User: The target is the IrrE N-terminal-like domain-containing protein from a Candidatus Saccharibacteria bacterium.

Target sequence: MPKILSSVLLLEQLQRDYPKIDFVAANRFSWHGGSRVVSYRPESLSSEKSTHTLLHEVGHALLKHADYTTDIQLLQMEVAAWVKAHELAEAYGITLDQDHIEDCTDSYRDWLHVRSTCPTCYARSLQINQTTYRCHNCQTTWHVTRSRLCRPYRRRNERI

Starting minibinder: SVAEKAKRLAAQSEDKLLAYRDRLAKEGTPESRRKFDAAIRAAEEYNLLSPDKIEQIKILFLL

Here is the predicted structure of the unmutated complex.
């Protein structure tokens, strides 16, 4: 069976099974907690990875993920969304590429490691707000981009 | 002010707990583990830090 037909059929099944989720065609795959919308990119439904991405975003929807304030919270939400995506895949008889999922999760861990490491003393530090870290060891502060500006599923598919 | 003193005490508790986490990560001994676990329990029992902050520190240790 062509992969594009499989992803389209999955989307139709998800719409039937989860009528409270509003599936909307857009320029990217995403979950929008405020409006309870799962966006999908129709032209990307031709790829095998669209199945992974679609189930991942529905995972966020079923877990009712909303805004987050720290990078650690984002990582927790992304890991949980993949666990849910795996459960969904099993329910629909779909095999997900575990190496792909692990690569996505590792990309988030690497991203968090870079952002959270004190540039002076290398202690793994905590955020004090969405754009600022403070080192507990040497009191250095540094700025980072907002976590919400990241597109995790896009970054895990892109070269550094 | 009282609010500013409370913020400083919470920040000191956070910094101390993270220092125990750093020591555990560096040493990896049963003693360093016991000290970190005891610090976590004290923070939880006496409300020294918010539950969200304690959870973040626990997760940072796992990473």

Advisor: All structures and binding outcomes here are computational estimates, and none has been measured.

User: What do Arg8Glu and Arg21Met do to the starting binder?

Advisor: They make it a far better predicted binder, and this design becomes the parent. It docks confidently, which the start does not. Neither new residue keeps steady contact with the target, so the contacts don't explain the gain, and neither change can be credited alone.

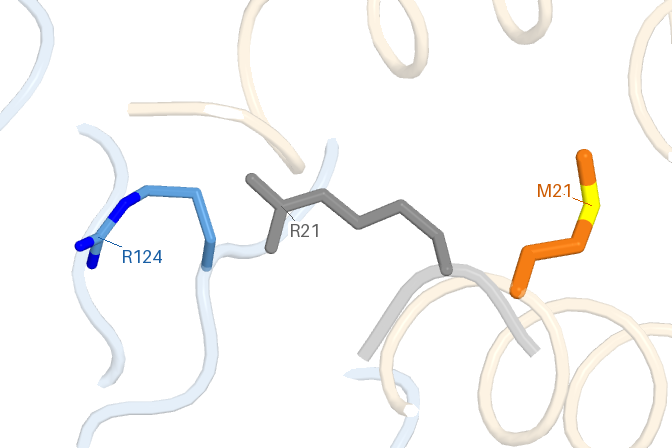
Arg21Met is shown with target Arg124, with the old side chain gray, the new one orange and the target blue. Each close-up shows one of several predicted models, with close polar atoms joined by dashes; the description keeps to bonds found in a majority of the models.

User: What about Glu55Trp with Leu60Asp?

Advisor: Predicted binding is far poorer. In the parent's fourth helix, Glu55 hydrogen-bonds to target Gln76, and Leu60 rests against target Ile72, Leu112, Ser116 and Leu126. The variant has no reliable placement. Burying a charge in that mostly hydrophobic patch is probably costly, though the tryptophan may also contribute.

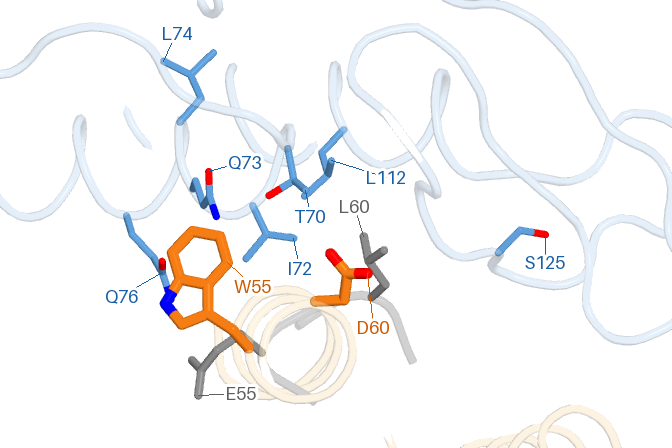
Leu60Asp and Glu55Trp are overlaid on the parent's pose, with target Ile72, Gln76 and Leu112.

User: How does Asp15Arg fare?

Advisor: It gives a poorer predicted binder. Asp15, in the binder's second helix, forms a salt bridge with target Arg134. Arginine instead hydrogen-bonds to the backbone of target His136 and Asn137 and touches Gln139, which apparently cannot make up for the lost charge pair.

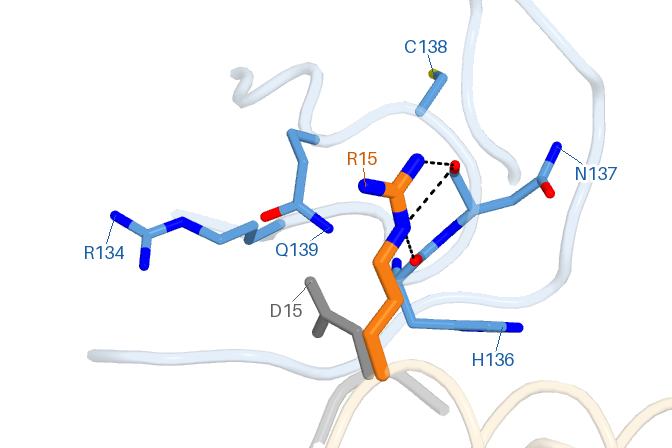
Asp15Arg is shown with target Arg134, His136, Asn137 and Gln139.

User: And Asp22Ile, further along that helix?

Advisor: That design is a much poorer predicted binder. Asp22 hydrogen-bonds to target His136, whereas isoleucine has no polar group and lies against target Leu126. Binder Glu55 also loses its bond to target Gln76, and Leu60 its contact with target Leu112, suggesting a disturbance across the interface.

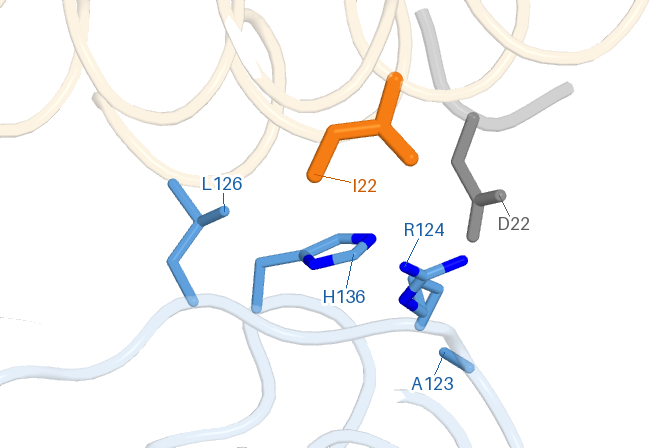
Asp22Ile is shown with target Arg124, Leu126 and His136.

User: What happens with Gln56Phe and Leu63Tyr?

Advisor: The result is a far poorer predicted binder. Gln56 hydrogen-bonds to the backbone of target Gln127. Phenylalanine cannot, and reaches toward target Leu112 and Ser116, while binder Leu60 loses target Ile72 and Leu126. Tyr63, at the binder's tip, gains a hydrogen bond to target Asp110. The ring at 56 may crowd Leu60, but the two effects aren't separated.

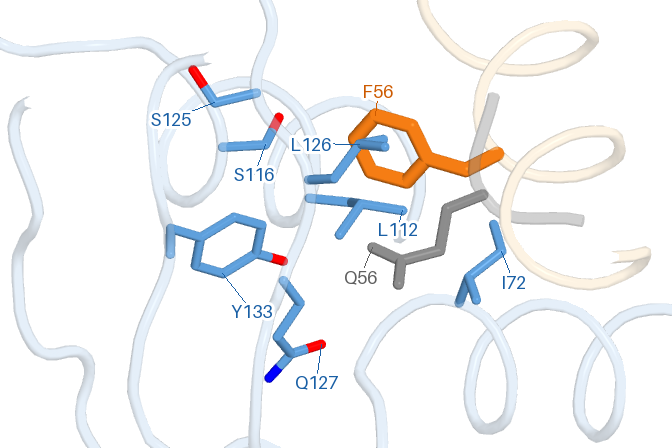
Gln56Phe is shown with target Ile72, Leu112, Ser116, Leu126 and Gln127.

User: What does Leu60Pro do?

Advisor: It leaves a much poorer predicted binder, with no dependable docking. Proline lacks leucine's reach into the patch around target Ile72 and Leu112. It also removes a backbone hydrogen-bond donor, which may distort the binder's fourth helix.

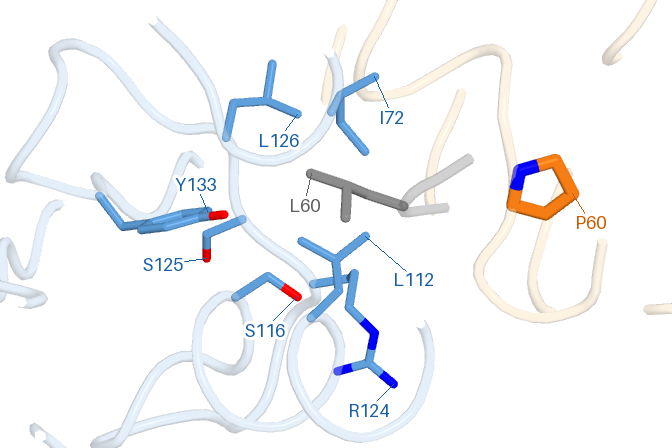
Leu60Pro is overlaid on the parent's pose, with target Ile72, Leu112, Ser116 and Leu126.

User: How about Ile54Val with Leu63Phe?

Advisor: Predicted binding is about the same, so the parent stays. Neither residue at 54 engages the target steadily. Phe63 trades leucine's contacts with target His113 and Arg124 for Leu75, Arg109 and Leu112, suggesting that the binder's tip can settle in more than one place.

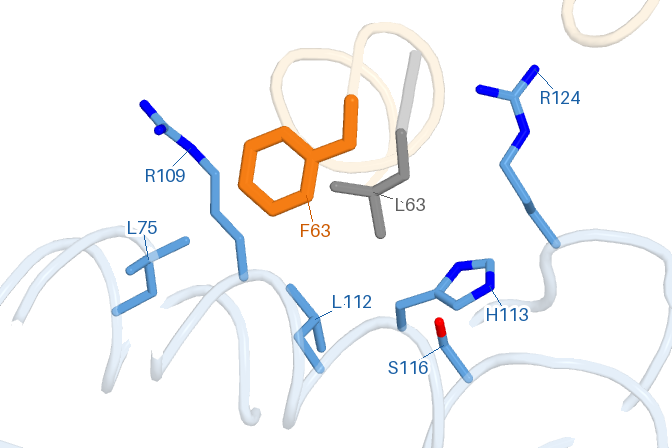
Leu63Phe is shown with target Leu75, Arg109, Leu112, His113 and Arg124.

User: And Leu18Phe with Leu60Ile?

Advisor: This design is comparable to the parent as a predicted binder and is not kept. Phe18 touches target Leu126 and His136, as leucine does. Ile60 retains target Ile72 and Ser116 and exchanges Leu112 and Leu126 for Arg124. Both changes preserve hydrophobic character, which may be why the pair is tolerated.

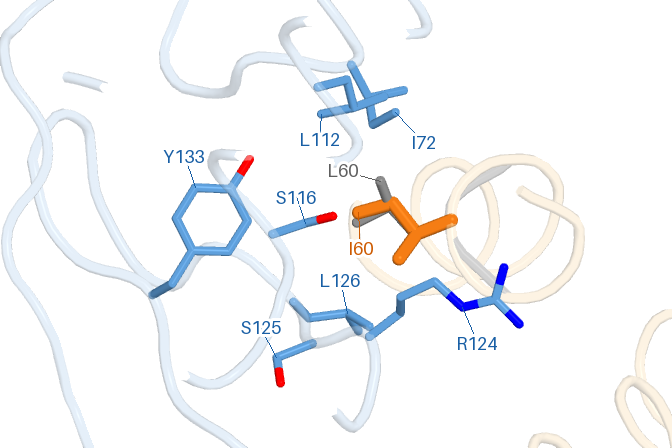
Leu60Ile is shown with target Ile72, Leu112, Ser116, Arg124 and Leu126.

User: What about Leu18Ile?

Advisor: It makes a better predicted binder and becomes the new parent. Ile18 keeps target His136 but lets go of Leu126. Binder Asp22 gains a salt bridge with target Arg124, Lys26 comes against that same arginine, and Glu55 switches from target Gln76 to Gln73. Isoleucine branches closer to the backbone, so it may help by letting the helices settle differently.

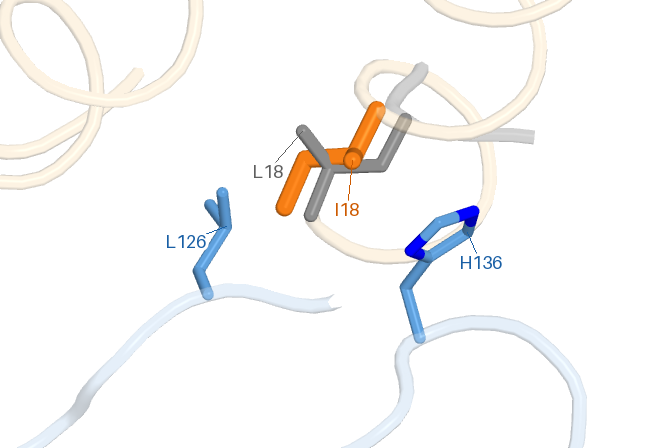
Leu18Ile is shown with target Leu126 and His136.

User: What do Asp15Glu and Asp22Pro do together?

Advisor: They yield a far poorer predicted binder that cannot be placed with confidence. The parent's aspartates pair with target Arg134 and Arg124, respectively. Glutamate keeps the charge with a longer reach, while proline removes it and may kink the helix. Proline is the likelier cause, but neither change is isolated.

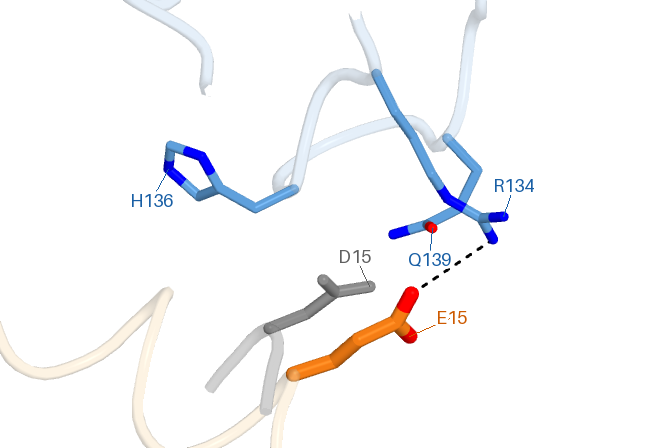
Asp15Glu is shown with target Arg134, His136 and Gln139.

User: How does Asp22Asn compare?

Advisor: It is a poorer predicted binder than the parent. Asparagine is similar in size but neutral, and it touches target His136 instead of forming the salt bridge with Arg124. Binder Phe61 also loses its backbone hydrogen bond to that arginine. The negative charge appears to matter here.

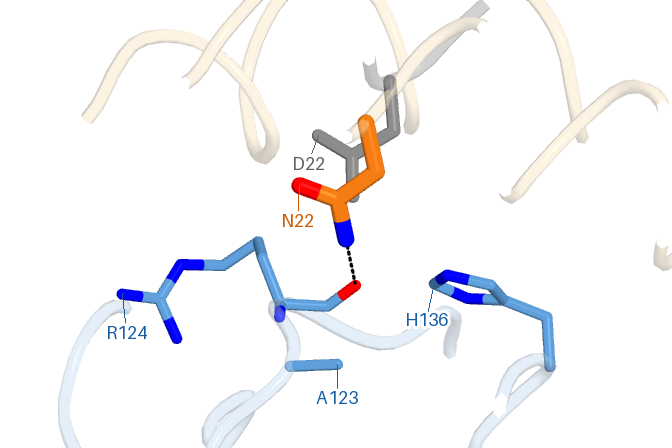
Asp22Asn is shown with target Arg124 and His136.

User: What if Glu8Arg and Ile18Leu restore those starting residues?

Advisor: The design becomes a poorer predicted binder. Arg8 has no lasting target contact, and Leu18 regains target Leu126. Binder Asp15 loses a hydrogen bond to target Gln139, and Glu55 returns from target Gln73 to Gln76. This fits the earlier preference for Ile18 and leaves the role of position 8 unresolved.

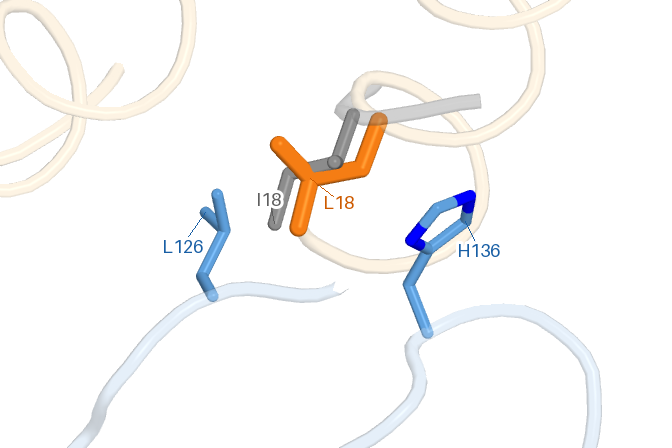
Ile18Leu is shown with target Leu126 and His136.

User: What comes of Ala19Gln?

Advisor: Predicted binding is essentially unchanged, and the parent stands. Alanine only grazes target His136, while glutamine lies against it and hydrogen-bonds to its backbone. That bond may merely repay the cost of fixing a flexible side chain and displacing its water.

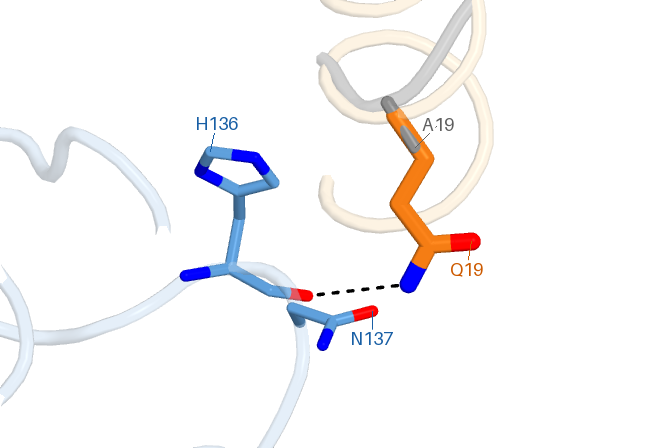
Ala19Gln is shown with target His136 and Asn137.

User: And Lys53Ile with Ile54Val?

Advisor: The pair gives neither a better nor a poorer predicted binder, and is not carried forward. Ile53 meets target Leu126 just as lysine does, and position 54 again has no steady partner. The contact at 53 probably depends on carbon atoms rather than charge.

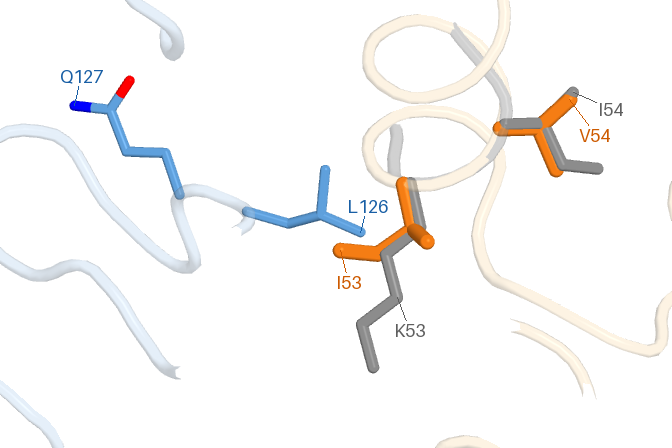
Lys53Ile and Ile54Val are shown with target Leu126 and Gln127.

User: What does Gln56Val do?

Advisor: A much poorer predicted binder results. Gln56 spans target Thr70, Ile72, Leu126 and Gln127 and hydrogen-bonds to the Gln127 backbone. Valine reaches only Ile72, and seems too short and nonpolar to do the same job.

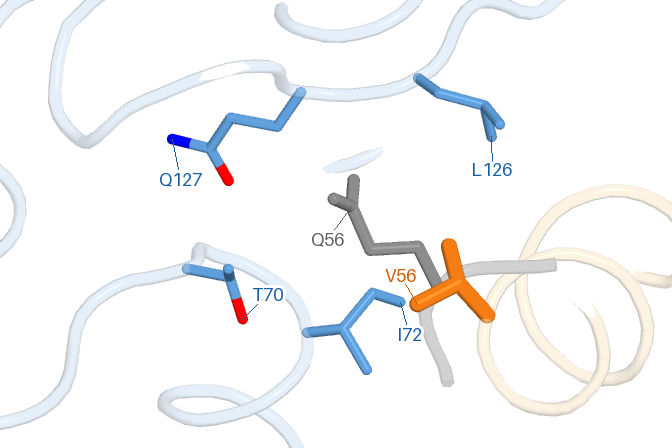
Gln56Val is shown with target Thr70, Ile72, Leu126 and Gln127.

User: How do Lys53Arg and Phe61Leu fare?

Advisor: Together they make a far poorer predicted binder. Arg53 still touches target Leu126. Leu61 keeps the backbone hydrogen bond to target Arg124 but loses the ring's packing against Arg124 and Leu126. That loss is a plausible cause, though the arginine at 53 could share responsibility.

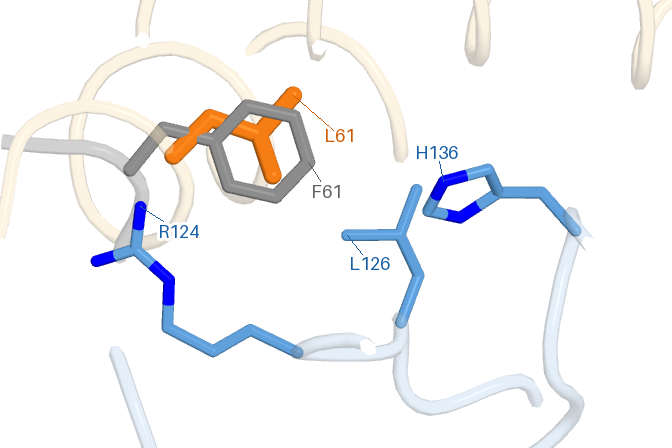
Phe61Leu is shown with target Arg124, Leu126 and His136.

User: What about Gln56Glu?

Advisor: Predicted binding is far poorer. Glutamate hydrogen-bonds to target Thr70 and keeps Ile72, but loses Leu126 and Gln127, including the backbone bond. It has glutamine's length but is charged and cannot donate a hydrogen bond. Phenylalanine and valine also lack that bond, which points to the amide as the important feature.

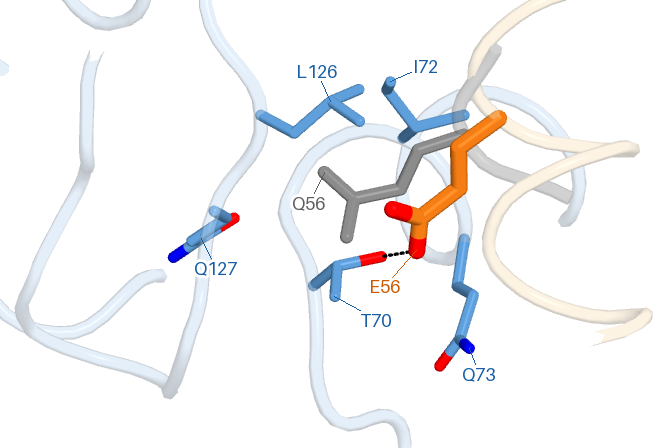
Gln56Glu is shown with target Thr70, Ile72, Leu126 and Gln127.

User: Which design is best overall?

Advisor: The one carrying Arg8Glu, Arg21Met and Leu18Ile, a far better predicted binder than the start, with a confidently modelled interface.

Its sequence: SVAEKAKELAAQSEDKLIAYMDRLAKEGTPESRRKFDAAIRAAEEYNLLSPDKIEQIKILFLL

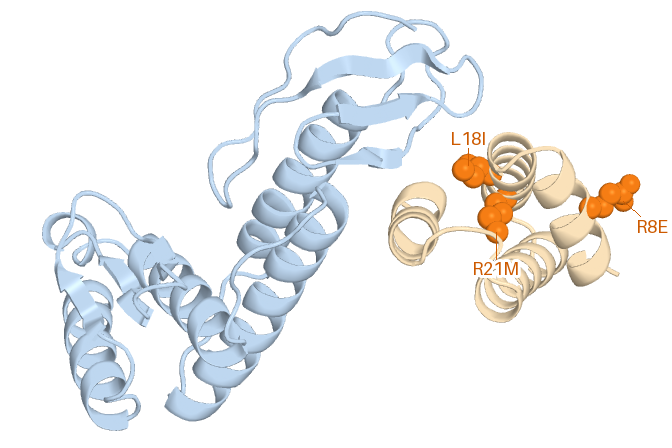
The whole final complex shows the target in pale blue, the binder in pale orange and the changed side chains as orange spheres.

User: What does this target want from a binder?

Advisor: The predictions favor an interface carried by two helices. On the binder's second helix, they favor Asp15 and Asp22 opposite target Arg134 and Arg124, with Ile18 against target His136.

On the fourth, they favor glutamine at 56, bonded to the target's Gln127 backbone, and an aliphatic residue at 60 by target Ile72 and Leu112. Phe61 probably needs its ring to cover target Arg124 and Leu126. Binder Glu55, Ile57 and Ile59 add contacts with target Gln73, Leu126 and Ile72, respectively. Glu8 and Met21 are worth keeping, although their role is unexplained, while binder positions 19, 53, 54 and 63 tolerate some variation.

The predictions disfavor reversing the charge at 15, removing it at 22, replacing the amide at 56, and putting proline, or probably a charge, into the interface helix at 60.